# Antibody Fv mutants against a Xenophilus polyhydroxyalkanoic acid system family protein

Target, a polyhydroxyalkanoic acid system family protein from Xenophilus: MSEIHIERPHNLGLPRARGVATQWMAQARERWGLQFEHEPAAAAATTSADGQEPEDRIRFGGMGAEGTVQVGATRFVVHLSLGGLMAALAPTVEEKMTRKLDALLVQEAAAGG

Starting Fv, with heavy (HC) and light (LC) chains each numbered sequentially: VH: QVQLQQSGAELVRPGTSVKISCKASGYTDTFYANGWVKQRPGHGLEWIGDILMAFGLTNYNEKFKGKATLTADTSSSTAYMQLSSLTSEDSAVYFCATRNFALMYWGQGTTLTVSS VL: DIQMTQSSSSFSVSLGDRTTITCKASEDIGKNLAWFQQKPGNAPRLLISGATNLQTGVPSRFSGSGSGKDYTLSITSLQTEDVATYYCQQFKFDFFTFGGGTKLEIK

Modelled complex:
């Protein structure tokens, strides 16, 4: 098993972060065949911490992969576990996923301001 | 669009070997696996194994170890399956299929007939 | 080894009807399931991955559902081009297993 953790801070706020997440997931599905499932809002527990806790939680997977995407107002977090033959691709997958996310975040920040 | 083109039908004698090719077009890199599937009439689909193109790493169904050998030529985006010590039970249609996290693209199939 | 069982080897159904094809895994596969359509003389065609994710270009009358061990492919408003054999495939582990197939015929 190979573990990937990607965390990116941003200042987009939740609506624009959801747009970035949607684009990122669409590209990941097309490129890697990953499946994504939004958890229902009732399944996303609200914490007693400040109002900047991530509210969206998205599960995803494929053959030999399982992971989550958390979309918050100020950061984007991806956890991914790879097994089987696909574990050998972990550095490549991490690099490509990170580059795509960074590109979308830069593009969205430029459009906003 | 990814397209897979397999080599043509083979008619061979028992005890010989055969090598089937699967050429991919439409990929921009080598970060995919090329799998192979056997289909005999009345037997459905059997996964044989796959090879990760980027690194040549293989994973075989235990049933096909010793029967099938998977190799790849990344410069031509071509995967190969060699079947050895052929018997009539090896007569089948063999498909290649590429996957990232699912079998997504399939070749047209290669019919192998092992005839005495 | 994970065994994949499709309980019916064939169905006869009428055009325009809704039909379902079931697939049972011998253990929990966590939605690591795909559905394939195969017509005679052709390669299998991926319809659905991850139990529920409809592939690009597949008609919306196809849908998948299920979790754990029990999975279903649904076809609403059956068309003549849907006459085919349908296979499920598990991919949770490095050993991939197909179901035996379910042949769909028109009455």
């Amino acid at each position: 098993m190979s573990e990937i953790h990607i965390e990116r801070p941003h200042n987009l706020g939740l609506p624009r972060a959801r747009g970035v997440a949607t684009q990122w997931m669409a590209q990941a599905r097309e490129r890697w065949g990953l499946q994504f499932e939004h958890e229902p809002a009732a399944a996303a527990a609200t914490t007693s911490a400040d109002g900047q806790e991530p509210e969206d939680r998205i599960r995803f997977g494929g053959m030999g992969a399982e992971g989550t995407v958390q979309v918050g107002a100020t950061r984007f977090v991806v956890h991914l576990s790879l097994g089987g033959l696909m574990a050998a691709l972990a550095p490549t997958v991490e690099e490509k996923m990170t580059r795509k996310l960074d590109a979308l975040l830069v593009q969205e920040a430029a459009a906003g301001g | 669009q990814v397209q897979l083109q397999q080599s043509g039908a083979e008619l061979v004698r028992p005890g010989t070997s055969v090598k089937i090719s699967c050429k991919a077009s439409g990929y921009t890199d080598t970060f995919y696996a090329n799998g192979w599937v056997k289909q005999r009439p009345g037997h459905g689909l059997e996964w044989i194994g796959d090879i990760l193109m980027a690194f040549g790493l293989t994973n075989y169904n235990e049933k096909f170890k010793g029967k099938a050998t998977l190799t790849a030529d990344t410069s031509s985006s071509t995967a190969y399956m060699q079947l050895s010590s052929l018997t009539s039970e090896d007569s089948a249609v063999y498909f290649c299929a590429t996957r990232n996290f699912a079998l997504m693209y399939w070749g047209q199939g290669t019919t192998l007939t092992v005839s005495s | 080894d994970i065994q994949m069982t499709q309980s019916s080897s064939s169905f006869s159904v009428s055009l325009g009807d809704r039909t379902t094809i079931t697939c049972k895994a011998s253990e929990d596969i966590g939605k690591n399931l795909a559905w394939f359509q195969q017509k005679p003389g052709n390669a299998p065609r991926l319809l659905i991955s991850g139990a529920t994710n409809l592939q690009t270009g597949v008609p919306s009358r196809f849908s998948g559902s299920g979790s754990g061990k029990d999975y279903t492919l649904s076809i609403t408003s059956l068309q003549t081009e849907d006459v085919a054999t349908y296979y499920c495939q598990q991919f949770k582990f490095d050993f991939f297993t197909f179901g035996g197939g379910t042949k769909l015929e028109i009455k």

All structures and binding outcomes below were computed, not measured.

## 1. LC Asp94 to Thr

The starting Fv was the first template. Its LC Asp94, in CDR-L3, rested against target Gly84 and was changed to Thr. Predicted affinity was far lower. No reliable pose emerged, so it was unclear whether losing the charge or adding a branched side chain was responsible.

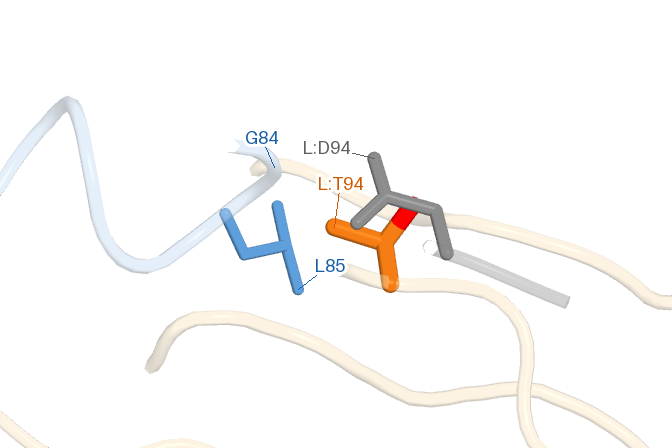
LC Asp94 to Thr near target Gly84 and Leu85, with the old side chain in gray, the new one in orange and target residues in blue. The close-ups each come from a single predicted structure, whose polar contacts are dashed; a bond that most other predictions lack is treated as absent in the text.

## 2. HC Phe101 to Trp, LC Phe91 to Leu

HC Phe101, in CDR-H3, lay among target Trp32, Leu34, Gly62, Ala65, Leu82 and Met86, with backbone hydrogen bonds to Trp32 and Met63. LC Phe91 contacted target Met63. With Trp and Leu in their places, the Fv was predicted to bind more weakly. Its placement was uncertain. Trp may have been too large for the hydrophobic pocket, although the LC mutation could also have contributed.

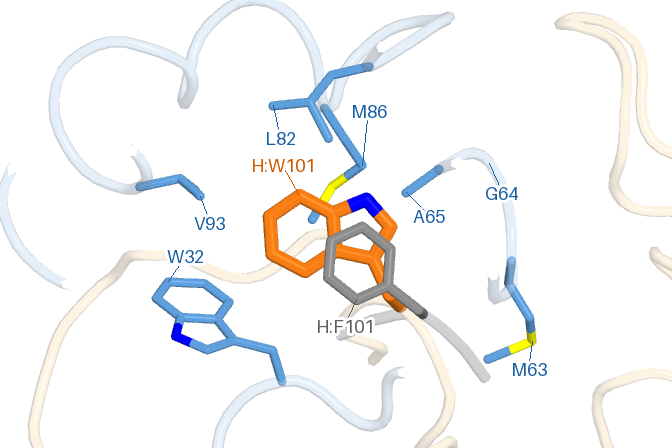
HC Phe101 to Trp among target Trp32, Met63, Leu82 and Met86.

## 3. HC Leu52 to Tyr, HC Arg99 to Lys

HC Leu52, in CDR-H2, packed against target Leu89, while HC Arg99, in CDR-H3, only grazed target Met63 and Met86. The Tyr and Lys mutant ranked far lower. It could not be positioned with confidence. A bulky Tyr might have crowded the target helix, but the two mutations were not separated.

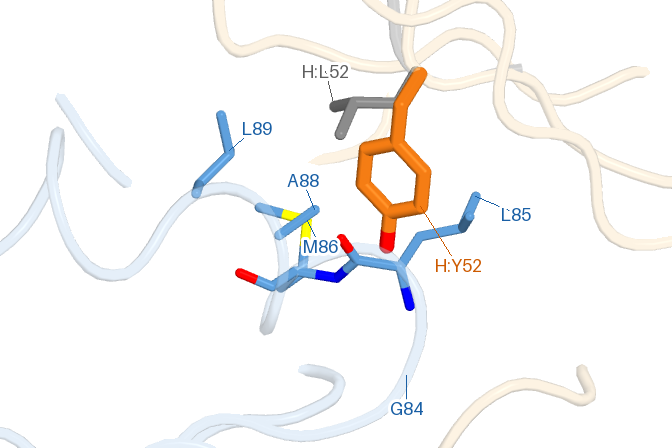
HC Leu52 to Tyr beside target Leu85, Ala88 and Leu89.

## 4. HC Leu57 to Met, HC Phe101 to Tyr

HC Leu57, at the edge of target Leu85 and Ala88, became Met, and the pocket residue HC Phe101 became Tyr. This mutant was expected to be a much weaker binder. No dependable complex was obtained. Burying a hydroxyl among nonpolar side chains is generally costly, which offered one possible explanation without clearing Met57.

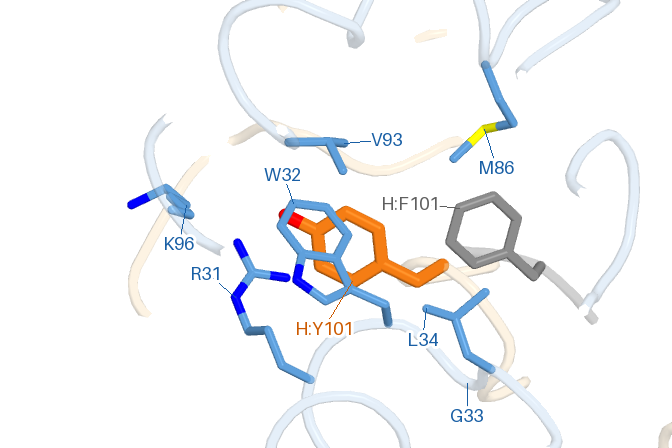
HC Phe101 to Tyr with target Trp32, Leu34, Met86 and Val93.

## 5. HC Asp50 to Gly, HC Asn59 to Tyr

Both CDR-H2 residues lay against target Leu85, and the mutations removed one side chain while enlarging the other. Predicted affinity fell sharply. The pose was too uncertain to show whether a cavity, crowding or altered loop shape was the cause.

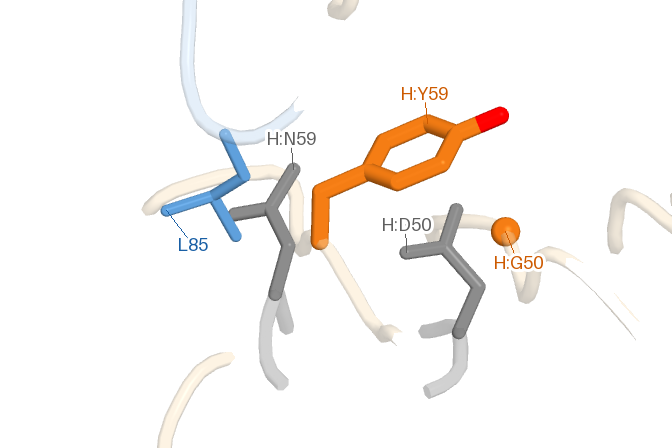
HC Asp50 to Gly and HC Asn59 to Tyr around target Leu85.

## 6. LC Asn53 to Phe

LC Asn53, in CDR-L2, touched only target Gln35 before its replacement by Phe. The mutant was predicted to bind far more tightly and became the template.

The ring spread across target Gln35, Phe36, Glu37, Arg59, Phe60 and Gly61. Nearby, LC Thr52 gained a hydrogen bond to target Glu37 and the LC Leu54 backbone gained one to Gln35, while HC Asp50 lost contact with target Leu85. A flat aromatic group probably suited these strands because Gly61, lacking a side chain, left their surface open.

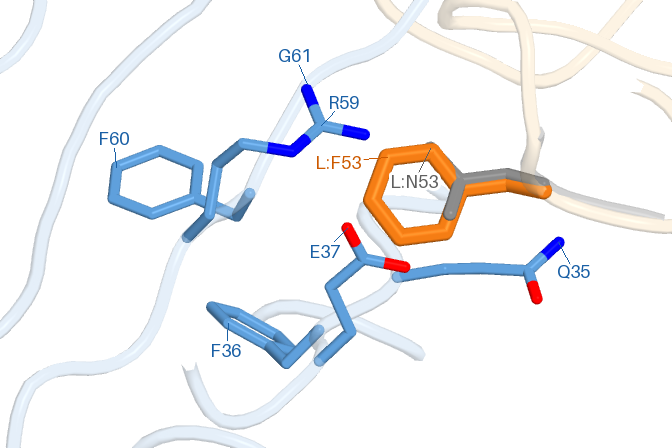
LC Asn53 to Phe over target Gln35 to Glu37 and Arg59 to Gly61.

## 7. HC Arg99 to Tyr, LC Asn32 to Phe

HC Arg99 had only marginal contact with target Met63 and Met86, and LC Asn32, in CDR-L1, hydrogen-bonded to target Glu66. Both were made aromatic. Predicted affinity was higher, and both mutations were carried forward.

HC Tyr99 packed against target Met86, and LC Phe32 covered target Met1, Gly64, Ala65, Glu66 and Ser81. HC Asp50 regained target Leu85, although HC Asn100 lost its hydrogen bond to the target Trp32 backbone. The added packing plausibly outweighed the lost polar contacts, but neither ring could be credited alone.

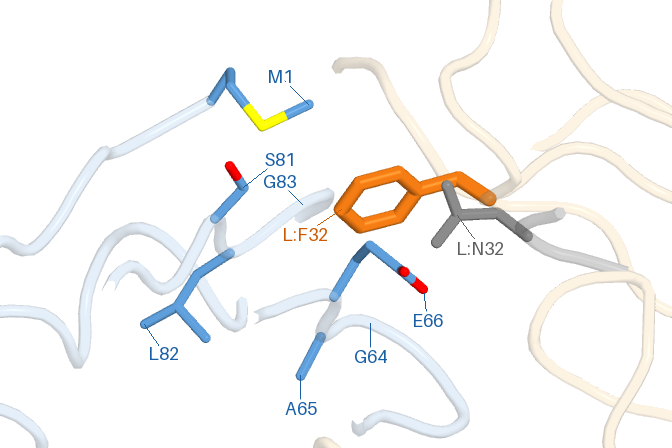
LC Asn32 to Phe with target Met1, Gly64, Ala65, Glu66 and Ser81.

## 8. HC Leu52 to Ile

HC Leu52, now against target Leu85 and Leu89, was exchanged for its isomer Ile. Predicted affinity was essentially unchanged, and the template was retained. Ile reached the same leucines, and LC Lys92 gained a backbone hydrogen bond with target Gly84. The helix apparently accepted either aliphatic shape at this size.

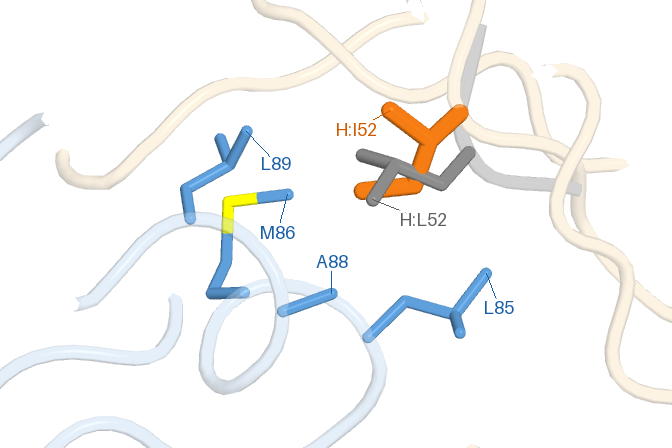
HC Leu52 to Ile against target Leu85 and Leu89.

## 9. HC Tyr99 to Thr, HC Leu103 to Pro

In CDR-H3, HC Tyr99 lay on target Met86, and HC Leu103 brushed target Trp32, Gly33 and Met63. The Thr and Pro mutant ranked lower than the template. Thr99 contacted target Met63 instead of Met86, Pro103 met target Gly33, and LC Lys31 no longer packed against target Arg59. Either losing the ring or constraining the loop with proline could have accounted for the decline.

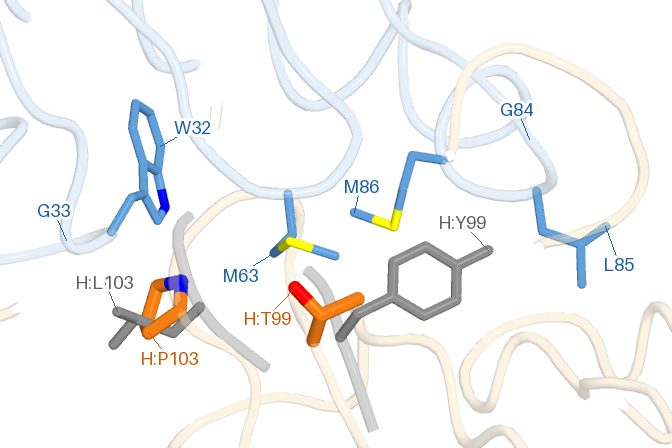
HC Tyr99 to Thr and HC Leu103 to Pro near target Gly33, Met63 and Met86.

## 10. HC Tyr99 to Phe

This mutation removed the hydroxyl from the HC ring that contacted target Met86. The mutant ranked about level with the template, which kept Tyr. Phe99 touched Met86 only lightly, while HC Phe101 gained a backbone hydrogen bond with target Gly64. The hydroxyl therefore appeared dispensable.

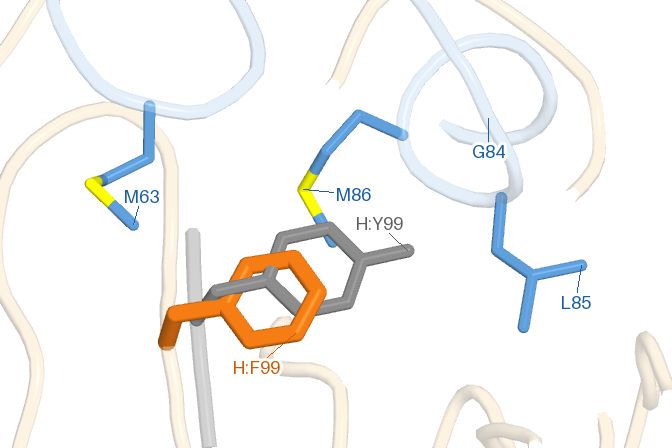
HC Tyr99 to Phe near target Met63 and Met86.

## 11. HC Leu103 to Ala, LC Lys31 to Tyr

HC Leu103 made only glancing contacts with target Trp32, Gly33 and Met63. LC Lys31, in CDR-L1, lay against target Arg59, placing like charges close together. With Ala and Tyr substituted, the Fv was expected to be a stronger binder, and it replaced the template.

LC Tyr31 packed against target Arg59 and Glu66, with a backbone hydrogen bond to Glu66, whereas HC Ala103 scarcely reached target Met63. HC Phe101 gained contact with target Gly64, and HC Ala102 lost target Leu34. A neutral ring may have relieved repulsion while covering both charged side chains, though trimming Leu103 may also have helped.

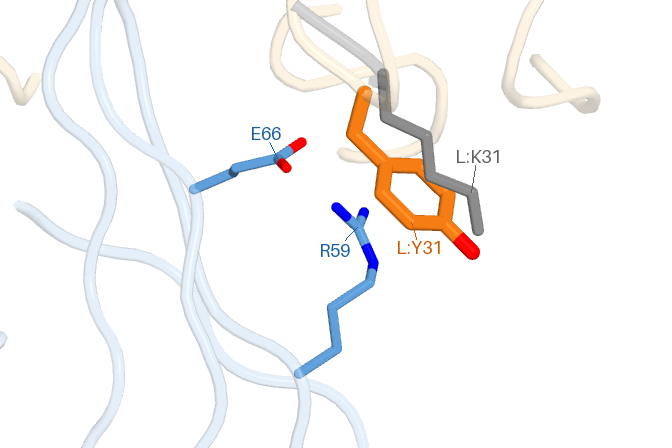
LC Lys31 to Tyr beside target Arg59 and Glu66.

## 12. HC Asp29 to Glu, HC Asp50 to Asn, LC Tyr31 to Arg

HC Asp29, in CDR-H1, formed a salt bridge with target Arg31, HC Asp50 contacted target Leu85, and LC Tyr31 covered target Arg59 and Glu66. The triple mutant was predicted to bind more weakly.

HC Glu29 held no stable contact, and HC Asn50 only skimmed Leu85. LC Arg31 formed salt bridges with target Glu39 and Glu66 but restored a positive charge beside Arg59. HC Phe31, Leu52 and Phe55 lost target Thr92, Leu89 and Ala88, respectively. The new ion pairs seemingly failed to offset these combined losses.

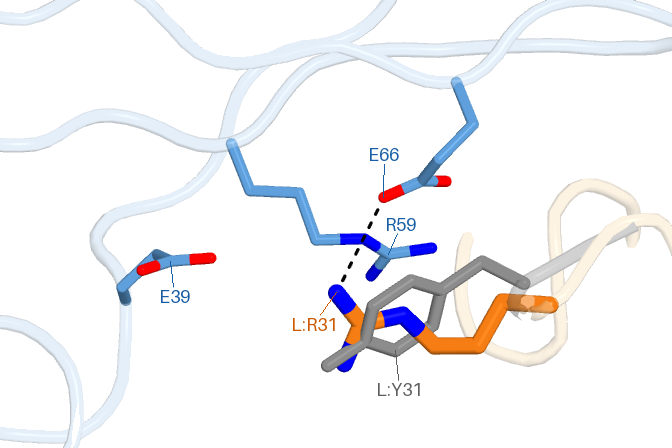
LC Tyr31 to Arg with target Glu39, Arg59 and Glu66.

## 13. HC Phe31 to Tyr, HC Ala33 to Val, LC Phe91 to Asn

In CDR-H1, HC Phe31 rested on target Leu89 and Thr92, and HC Ala33 barely reached target Leu85 and Met86. LC Phe91 lay against target Met63 and Gly64. Together, the three mutations ranked higher and were adopted as the template.

HC Tyr31 kept the same partners, HC Val33 packed against Leu85 and Met86, and LC Asn91 hydrogen-bonded to the Gly64 backbone. LC Phe93 gained a backbone hydrogen bond with target Gly84, while LC Gln55 lost its bond to target Gln35. Val may have filled a hydrophobic gap and Asn satisfied an exposed backbone group, but their contributions were not isolated.

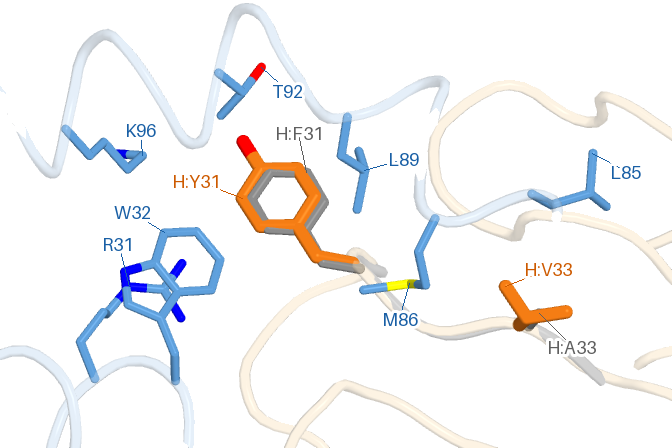
HC Phe31 to Tyr and HC Ala33 to Val along target Leu85, Met86, Leu89 and Thr92.

## 14. HC Tyr31 to Ser, HC Asn59 to Gly

HC Tyr31 contacted target Leu89 and Thr92, and HC Asn59 contacted target Leu85. Both side chains were cut back. Predicted affinity stayed about the same, and the template was kept. Ser31 only grazed target Met86 and Leu89, and Gly59 hardly touched Leu85. The diminished contacts did not explain the result, which suggested that neither original side chain was essential.

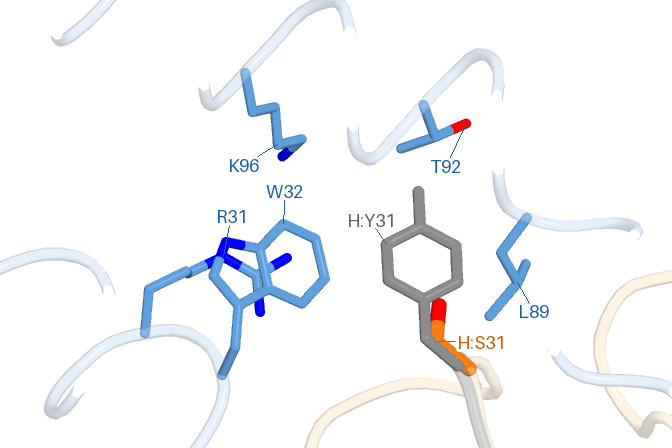
HC Tyr31 to Ser near target Leu89 and Thr92.

## 15. HC Phe101 to Asp, LC Tyr31 to Asp, LC Thr52 to His

HC Phe101 sat among target Trp32, Leu34, Ala65, Leu82, Met86 and Val93, with a backbone hydrogen bond to Met63. LC Tyr31 covered target Arg59 and Glu66, and LC Thr52 hydrogen-bonded to target Glu37 and Arg59. After the changes to Asp, Asp and His, predicted affinity was far lower.

HC Asp101 retained only Val93, and LC His52 lost both hydrogen bonds. LC Asp31 formed a salt bridge with Arg59 but no longer contacted Glu66. Replacing the pocket ring with a charge was a likely major cost, although all three mutations removed interactions.

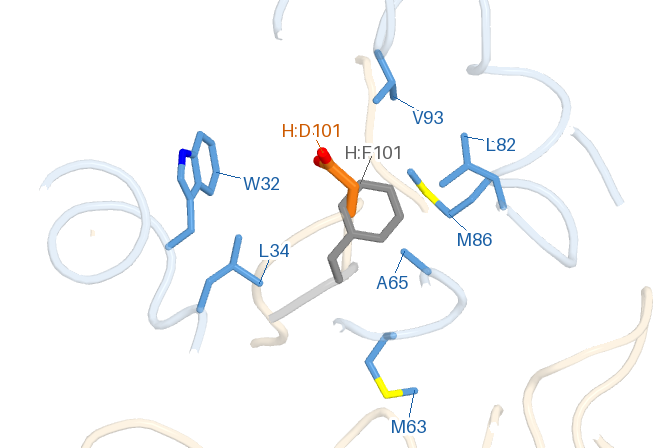
HC Phe101 to Asp among target Trp32, Leu34, Leu82, Met86 and Val93.

## 16. HC Ala102 to Asn, LC Gly50 to Trp

HC Ala102 lay against target Gly33, and the backbone of LC Gly50, in CDR-L2, hydrogen-bonded to target Arg59. Enlarging both gave a mutant expected to be a much weaker binder, and it was not kept.

HC Asn102 hydrogen-bonded to the target Gly33 and Gly61 backbones and touched Gln35. LC Trp50 covered target Arg59, Phe60 and Gly61 but lost the hydrogen bond. HC Val33, Asp50 and Phe55 lost target Met86, Leu85 and Leu89, respectively. The added bulk may have shifted the Fv away from the helix.

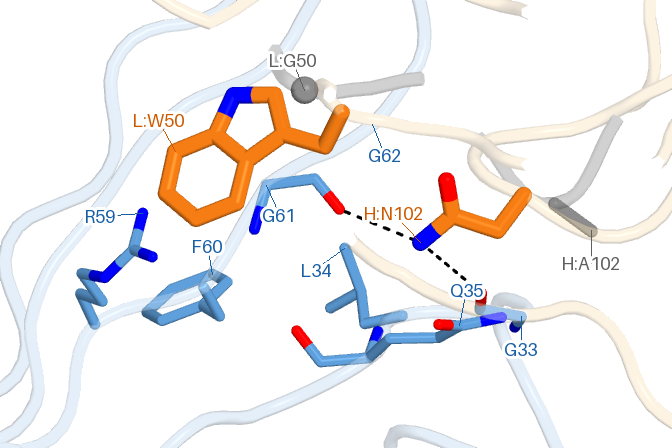
HC Ala102 to Asn and LC Gly50 to Trp near target Gly33, Gln35 and Arg59 to Gly61.

## Final design and target preferences

Mutant 13 was the best design, with a confidently modelled interface and far higher predicted affinity than the starting Fv. It carried the new residues HC Tyr31, Val33, Tyr99 and Ala103, and LC Tyr31, Phe32, Phe53 and Asn91.

Final sequence: VH: QVQLQQSGAELVRPGTSVKISCKASGYTDTYYVNGWVKQRPGHGLEWIGDILMAFGLTNYNEKFKGKATLTADTSSSTAYMQLSSLTSEDSAVYFCATYNFAAMYWGQGTTLTVSS VL: DIQMTQSSSSFSVSLGDRTTITCKASEDIGYFLAWFQQKPGNAPRLLISGATFLQTGVPSRFSGSGSGKDYTLSITSLQTEDVATYYCQQNKFDFFTFGGGTKLEIK

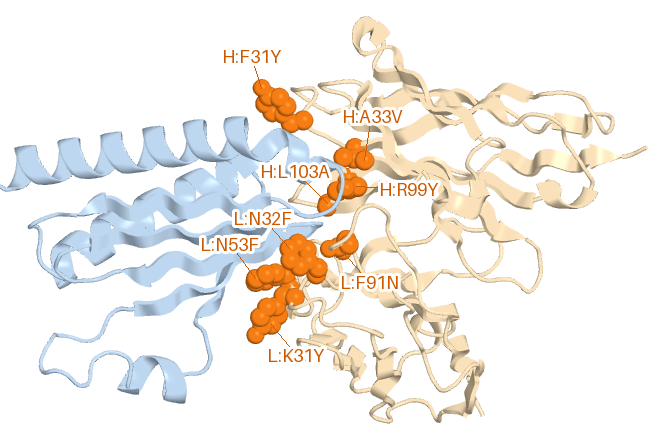
The final complex, with the target in pale blue, the binder in pale orange and side chains that differ from the start as orange spheres.

The predictions favored Phe at HC 101, in the pocket formed by target Trp32, Leu34, Leu82 and Met86, and aromatic rings over the target strands. The clearest case was LC Phe53 above target Gly61. LC Phe32 and LC Tyr31, beside target Glu66, were supported only in combination with other mutations.

Along the target Leu85 to Leu89 helix, the favored designs had Val at HC 33, Leu or Ile at HC 52, and Tyr or Phe at HC 99, while HC 31 and 59 tolerated small residues. Their polar contacts included HC Asp29 with target Arg31, LC Thr52 with target Glu37 and Arg59, and LC Asn91 with the target Gly64 backbone.

The predictions argued against Thr in place of LC Asp94. On evidence from combined mutations only, they also disfavored Trp, Tyr or Asp at HC 101, charge at LC 31, and added bulk at HC 52, HC 59, HC 102 or LC 50. New salt bridges and hydrogen bonds did not raise predicted affinity in mutants that also lost packing against the helix.